# Side-chain swaps in a minibinder against a Pseudoxanthomonas Hpt domain protein

The binder covered a mostly helical surface of an Hpt domain-containing protein from Pseudoxanthomonas. Leucine, isoleucine, valine and phenylalanine side chains formed a hydrophobic patch there, with charged and polar residues around it.

Target sequence: MKMGREQTPPYPVLAALLGGDGRKMRSILRVFHLSVSKDIEAIEQAAARGQWFVVLRLAHRISIGCRQIGEERMAEELISDVVSAIECARTGAGSFARQFRGARHGLIQVLNLAEAYAAADELDSVA

Starting binder, 63 residues: VTVEELERMAEKYKKYAHLAFLVALAKETLVYINSQGGKASPEVMRRFDNRYGNVKKYARLAD

Backbone model:
Amino acid sequence: MKMGREQTPPYPVLAALLGGDGRKMRSILRVFHLSVSKDIEAIEQAAARGQWFVVLRLAHRISIGCRQIGEERMAEELISDVVSAIECARTGAGSFARQFRGARHGLIQVLNLAEAYAAADELDSVA
Amino acid sequence: VTVEELERMAEKYKKYAHLAFLVALAKETLVYINSQGGKASPEVMRRFDNRYGNVKKYARLAD
């Protein structure tokens, strides 16, 4: 049960880029969280207007950020899911919002982990 | 690129959250690389180069 959660290094890619500096990692993850949160909202707004090139550009932007913190699977799945969601919306097979829901949920989980990590050391930093 | 230039970009583009993230990560990575005398791993060096390339791309679009 415990094999993956606590033994998975938190953000090993980011740690490698920052020399393991926890304060810097938390700062970067907070900015990541803000950036992705805004881009998710922007995707939904663009999709509601049928601006599919904008949707894909925003998804690509999020995927770049995910890769930078080591969320490679989410980055790949996001692009695949958004392309499929656009196709569903354009062909009338379903709404973008419904097809995007799985990817949106995955992104929210990534954001929740980043927020939890960024908050975890605040108790130690409060002086 | 220099840490000072990245710091100026951080201030200039702070209202664009995606740029703020990319610039912040690029700056802190360069600070780390410099602290190692420029001898960070090939993976770190490659990721920094890619990151800074994205910074330049999105900065150009913001201008």

All structures and binding effects described here were computed, and none was measured in an experiment.

The binder met this surface with its second and third helices. From helix 2, Phe21 and Leu25 covered the hydrophobic patch, while from helix 3, Arg47 formed a salt bridge with target Glu72. Each trial made one swap in the template, meaning the best design up to that point, and was judged against it.

## Trial 1: Y32E

The predicted effect of Y32E on binding was strongly unfavorable. In the template, Tyr32 of binder helix 2 lay against target Leu18 and the loop residue Gly19, whereas the variant could not be placed reliably. A carboxylate may be a poor partner for that nonpolar spot, but there were no dependable new contacts to confirm this.

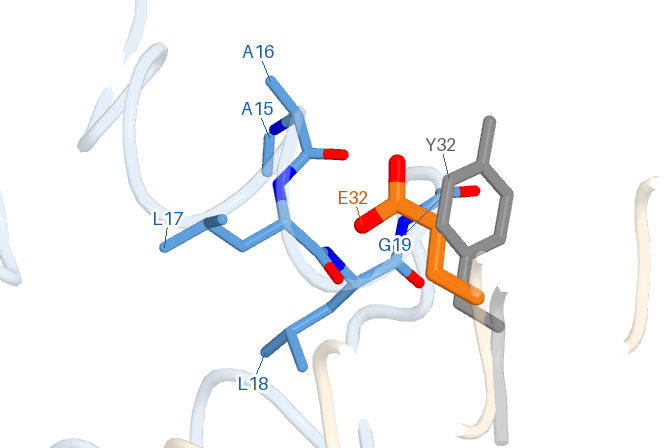
Y32E laid onto the template's pose near target Leu18 and Gly19, with the old side chain gray, the new one orange and target residues blue. Dashes in these pictures mark polar contacts in a single prediction; the text follows the consensus of the predictions, so the two can differ.

## Trial 2: E28Y

E28Y was evaluated for its effect on binding, and the prediction was a large loss. Glu28, on binder helix 2, had rested against target Lys24 and formed a salt bridge with it. Tyrosine cannot supply that charge, which may have mattered in this template, although the variant gave no trustworthy pose to examine.

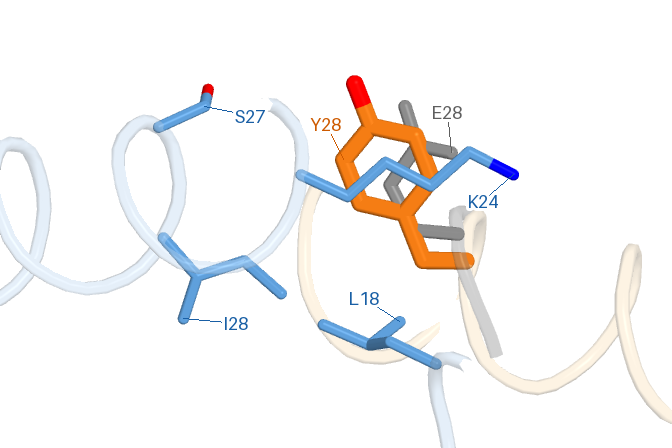
E28Y beside target Lys24, Ser27 and Ile28.

## Trial 3: H18Y

The H18Y swap severely compromised predicted affinity. His18, on binder helix 2, had leaned on target Arg61, and with tyrosine there the bound arrangement became uncertain. The longer, hydroxyl-tipped side chain may have been hard to accommodate, though the effects of ring and hydroxyl could not be separated.

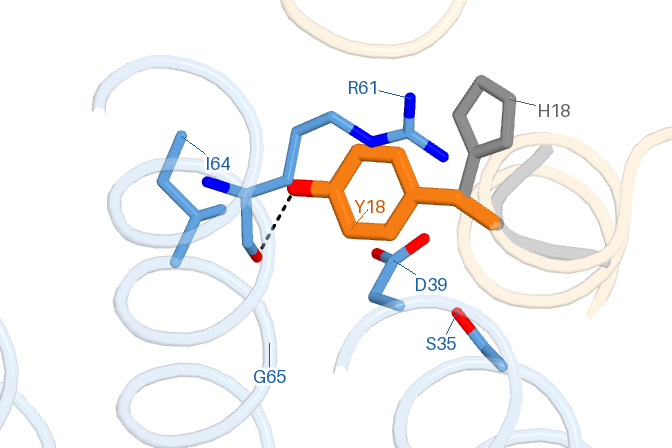
H18Y among target Ser35, Asp39, Arg61 and Ile64.

## Trial 4: V44Y

With V44Y, modelled binding deteriorated sharply against the template. Val44, on binder helix 3, had made a compact nonpolar contact with target Ala16. No credible complex emerged for the variant, so crowding by the much larger ring was only a plausible explanation.

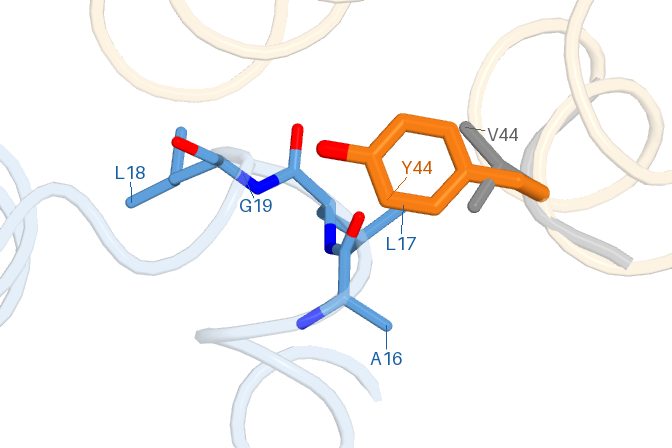
V44Y superimposed on the template's pose, near target Ala16 and Leu17.

## Trial 5: Y32F

There was reason to expect much weaker binding from Y32F. Phenylalanine kept the ring that had covered target Leu18 and Gly19, yet the binder no longer found a well-defined position. No hydrogen bond to the target had been assigned to the missing hydroxyl, so the contacts did not explain the loss.

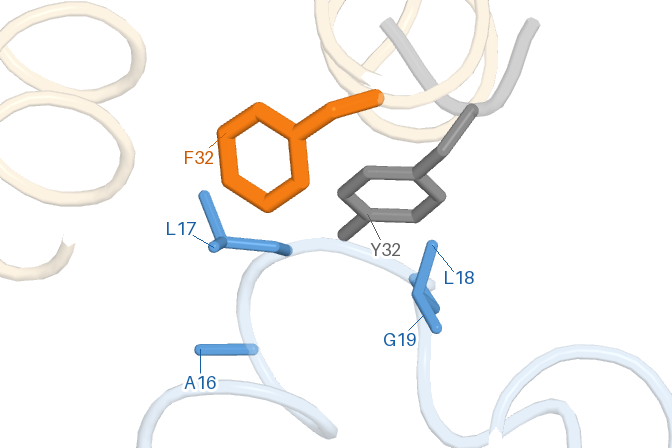
Y32F overlaid on the template's pose, beside target Leu18 and Gly19.

## Trial 6: R51K

The computed effect of R51K on binding was highly unfavorable. Arg51, on binder helix 3, had both touched target Gln68 and hydrogen-bonded to it, while the lysine variant had no reliable placement. Keeping a positive charge was evidently not enough, and the starting design remained the template.

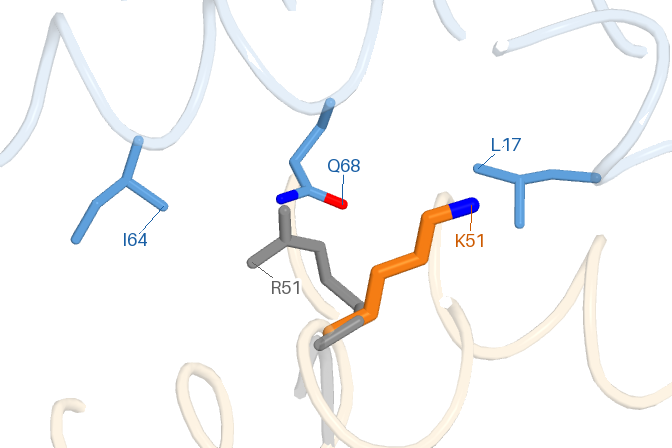
R51K set onto the template's pose, with target Leu17, Ile64 and Gln68.

## Trial 7: N54D

When N54D was assessed for binding, the prediction was favorable. Position 54 on binder helix 3 only grazed target Ile64, as either asparagine or aspartate, so direct contacts did not account for the gain. The added negative charge might have acted at longer range or within the binder itself. N54D was carried forward into the template.

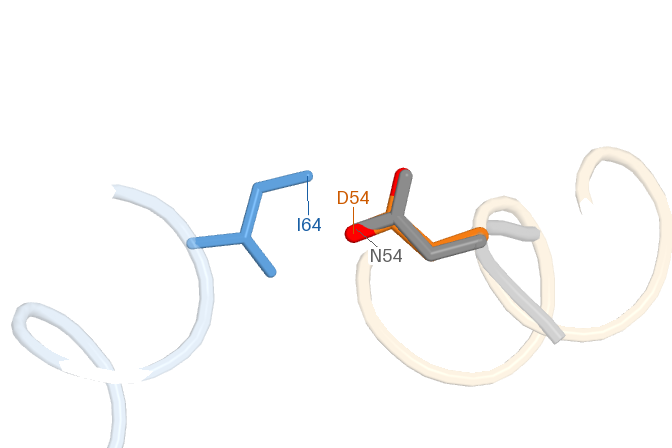
N54D near target Ile64.

## Trial 8: Y32I

The Y32I swap greatly reduced predicted affinity. The binder's tyrosine had still rested on target Leu18 and Gly19, but isoleucine left the complex unresolved. Together with the phenylalanine result, this suggested that hydrophobicity alone could not replace tyrosine in the templates used so far.

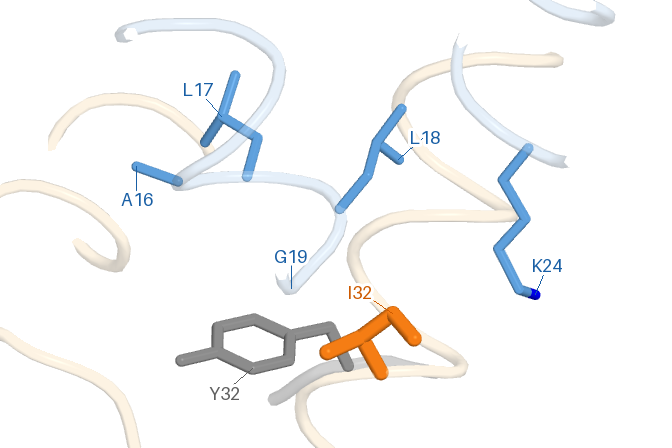
Y32I with target Leu17, Leu18, Gly19 and Lys24.

## Trial 9: V44G

With V44G, computed binding fell far below that of the template. Glycine gave up the valine's contact with target Ala16 and made no lasting one of its own. Binder Thr29 also lost its hydrogen bond to the backbone of target Leu17, and binder Arg47 came away from target Val13.

Elsewhere, binder His18 gained a hydrogen bond to target Arg61 and another, through its backbone, to target Ser35, while binder Phe21 picked up target Ile69. These additions apparently did not compensate. With both glycine and tyrosine faring badly, position 44 seemed to need a side chain of moderate size.

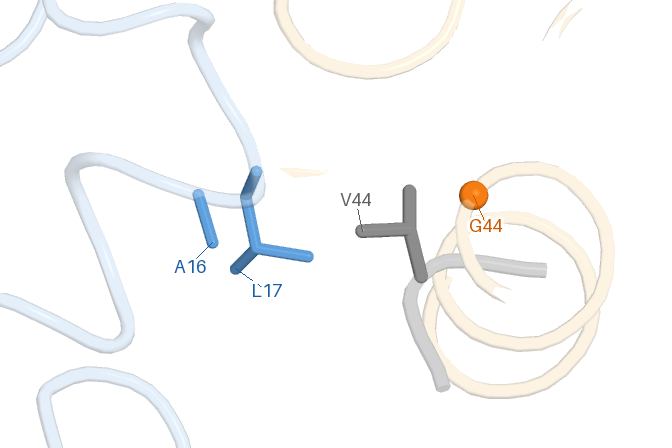
V44G opposite target Ala16 and Leu17.

## Trial 10: Y32K

Y32K was expected to make binding much weaker. In place of a ring lying on target Leu18 and Gly19, the binder had a flexible, charged chain, and no convincing pose was obtained. Acidic, basic and nonpolar replacements had now all fared poorly, which argued against charge as the sole cause.

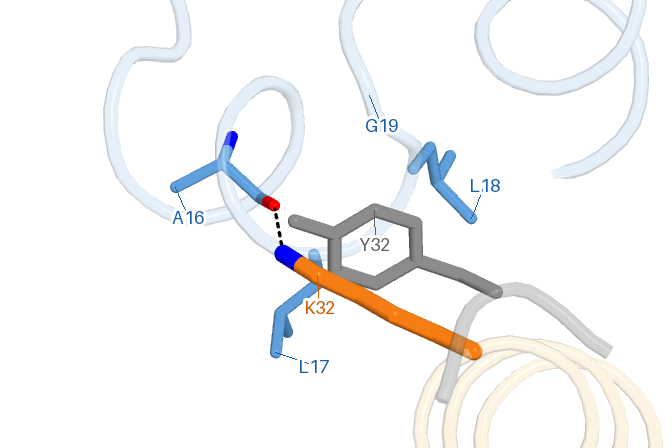
Y32K next to target Leu17, Leu18 and Gly19.

## Trial 11: L22D

L22D had an unfavorable predicted effect on binding. Leu22, on binder helix 2, had just brushed target Ile64, and aspartate kept no persistent contact. A new contact between binder Ala17 and target Lys38 did not make up the difference. The cost may have come from placing a charge near a nonpolar surface, or from aspartate's low helix propensity. The template still carried N54D alone.

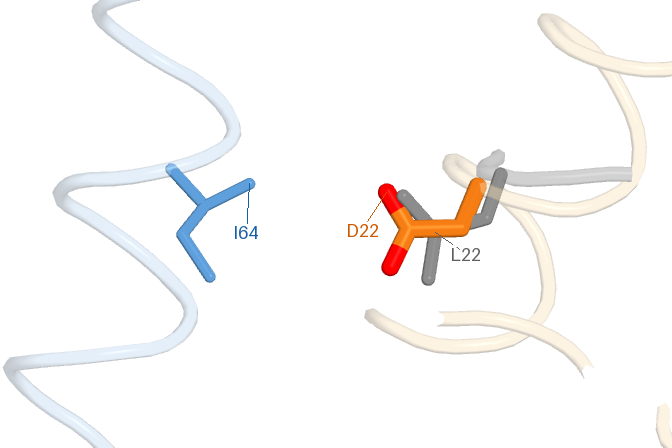
L22D close to target Ile64.

## Trial 12: H18F

H18F was evaluated against the template, and the computed verdict on binding was favorable. Phenylalanine preserved the histidine's contact with target Arg61 and also reached target Ile64. A nonpolar ring probably suited both the isoleucine and the aliphatic part of the arginine. The contrast with H18Y pointed to the hydroxyl as a liability, although tyrosine had been tried before N54D was present. H18F joined N54D in the template.

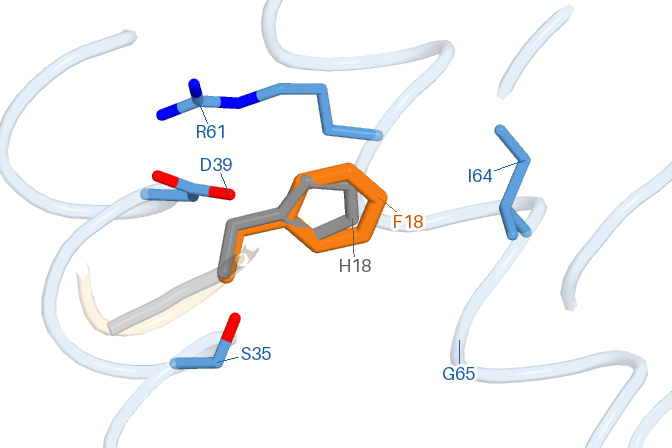
H18F among target Ser35, Asp39, Arg61 and Ile64.

## Trial 13: R51I

The R51I swap boosted predicted affinity. Isoleucine stayed against target Gln68 without the arginine's hydrogen bond. Binder Phe21 also lost its contact with that glutamine, and binder Thr29 lost its hydrogen bond to the backbone of target Leu17.

These losses offered no direct explanation for an improvement. One reading, consistent with the lysine result, was that a compact nonpolar side chain suited this spot better than a long, flexible cation. R51I was kept, making the template H18F/R51I/N54D.

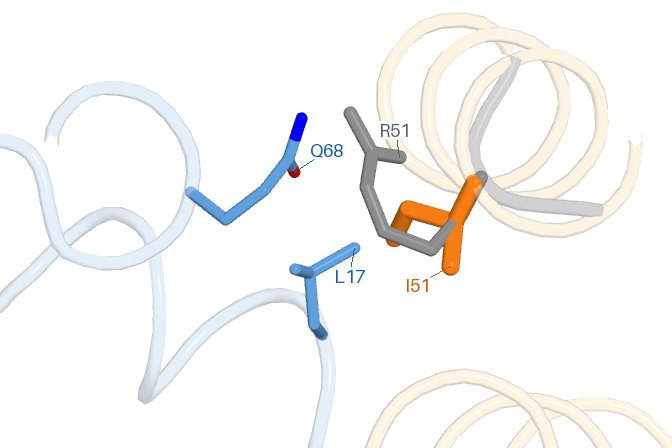
R51I beside target Leu17 and Gln68.

## Trial 14: K15D

With K15D, modelled binding held about steady. Neither residue at this binder loop position engaged the target consistently, which probably explained why charge reversal was tolerated. The binder's neighboring Tyr16 gained packing and a hydrogen bond with target Arg61, but no clear benefit followed, and the swap was not kept.

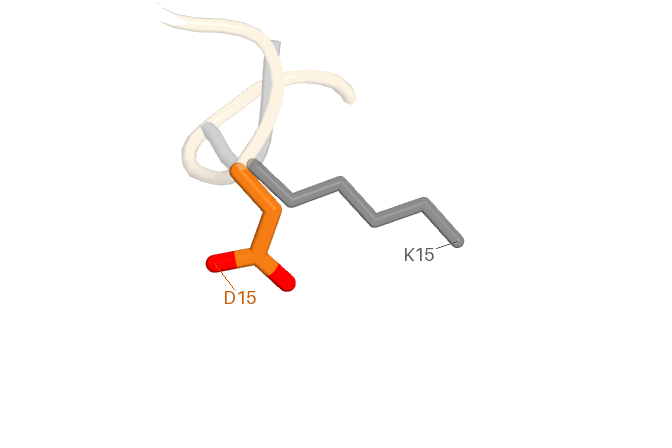
K15D on the binder, with no target residue near enough to be drawn.

## Trial 15: E28W

E28W was expected to leave binding neither clearly stronger nor weaker. Tryptophan gave up the salt bridge to target Lys24 but still lay along that residue and extended to target Ile28. The backbone of binder Phe18 also gained a hydrogen bond to target Ser35.

Added nonpolar contact may have offset the lost charge pair. Tyrosine had fared far worse here in the starting design, so either the particular ring or the improved template could have made the difference. The template retained Glu28.

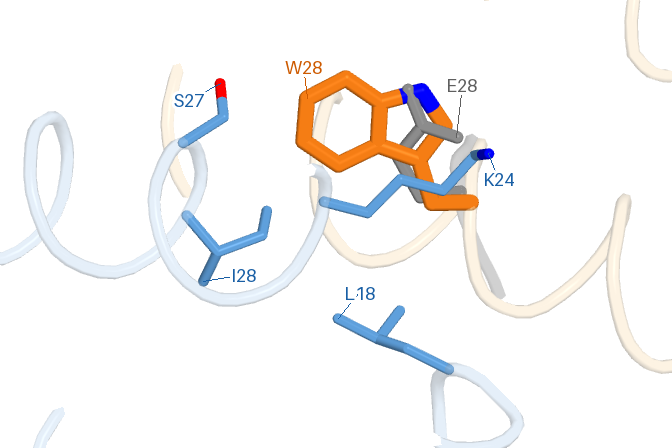
E28W beside target Lys24, Ser27 and Ile28.

## Trial 16: D54G

The predicted effect of D54G on binding was essentially null. Glycine lost the aspartate's glancing contact with target Ile64 and formed no stable replacement. Whatever aspartate had contributed over asparagine, its charge appeared dispensable in this template. Asp54 stayed, as glycine offered no clear gain.

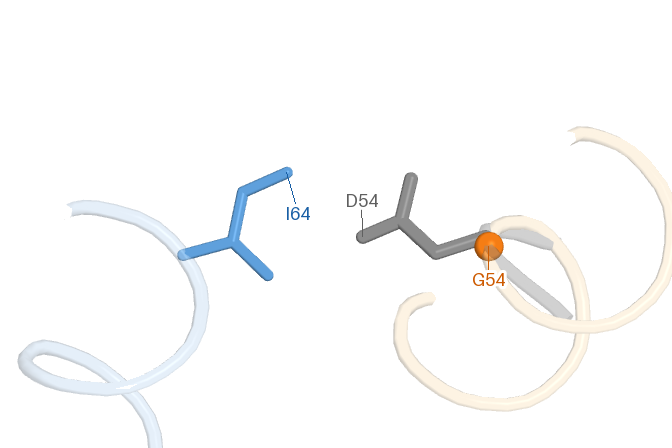
D54G near target Ile64.

## Trial 17: Y32W

When Y32W was assessed for binding, the prediction was neutral. Tryptophan covered target Leu18 and Gly19 as tyrosine had, so the larger ring seemed to fill the same role. Binder Thr29 regained its hydrogen bond to the backbone of target Leu17, and binder Arg47 added one to the backbone of target Arg67. These brought no net advantage, and the template was unchanged.

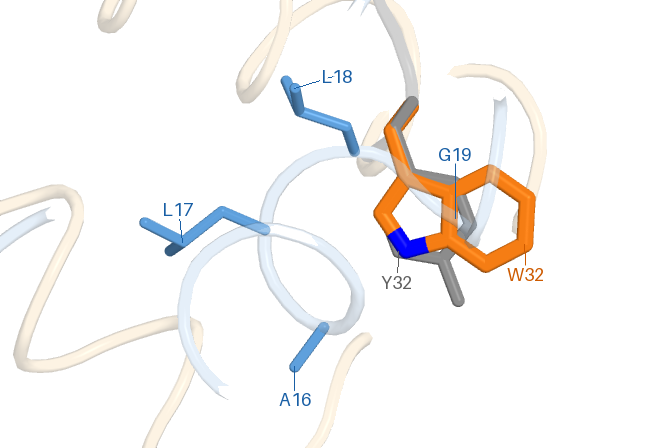
Y32W with target Leu17, Leu18 and Gly19.

## Trial 18: Y32N

The Y32N swap left predicted affinity about the same, and it was not adopted. Asparagine lost the contact with target Gly19 but still touched target Leu18 and hydrogen-bonded to the backbone of target Leu17, perhaps an even trade. Both tolerated swaps at this position came after H18F and R51I, so a better anchored binder may simply have depended less on Tyr32. The earlier replacements were not retested in this template.

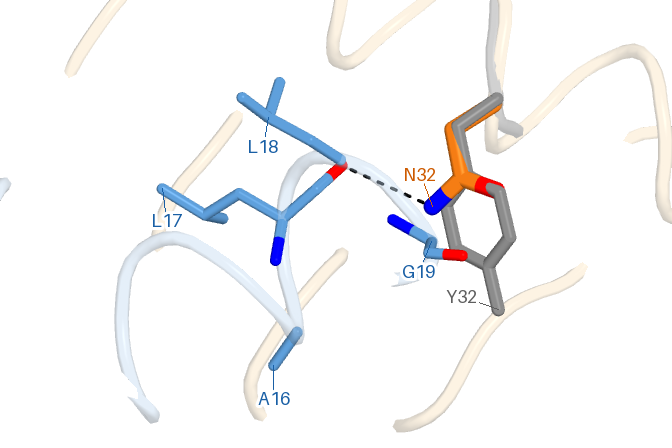
Y32N with target Leu17, Leu18 and Gly19.

## The resulting design: H18F/R51I/N54D

The best design overall was H18F/R51I/N54D. It was predicted to bind far better than the starting design, and its interface was modelled with confidence.

Final sequence: VTVEELERMAEKYKKYAFLAFLVALAKETLVYINSQGGKASPEVMRRFDNIYGDVKKYARLAD

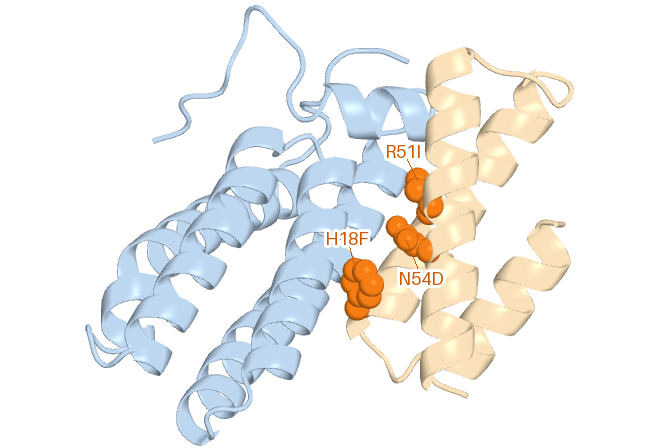
The whole final complex, with the target pale blue, the binder pale orange and the H18F/R51I/N54D side chains as orange spheres.

## What this target wants from a binder

The predictions favored a largely nonpolar face on binder helix 2. Phe21 lay on target Ile28, Val31, Phe32 and Gly65, and binder Leu25 on target Leu17, Ile28 and Gln68. On binder helix 3, Arg47 paired with target Glu72, and Tyr58 covered target Arg61 and Ile64. These four binder positions were never swapped, so their importance was inferred from contacts alone.

Among the binder positions tested, the predictions favored phenylalanine at 18 against target Arg61 and Ile64, isoleucine at 51 against target Gln68, and a valine-sized group at 44 against target Ala16. Leucine was preferred to aspartate at 22. At 54, aspartate improved on asparagine, though glycine later did about as well. Glutamate at 28 and tyrosine at 32 were the best supported choices, with tryptophan at either position or asparagine at 32 tolerated in the final template.

The predictions argued against tyrosine at 18, lysine at 51, and either a bulky ring or no side chain at 44. In the earlier templates they also disfavored tyrosine at 28 and glutamate, lysine, isoleucine or phenylalanine at 32. Extra hydrogen bonds repeatedly appeared without improving computed binding, so well-fitted nonpolar side chains looked the more promising route on this surface.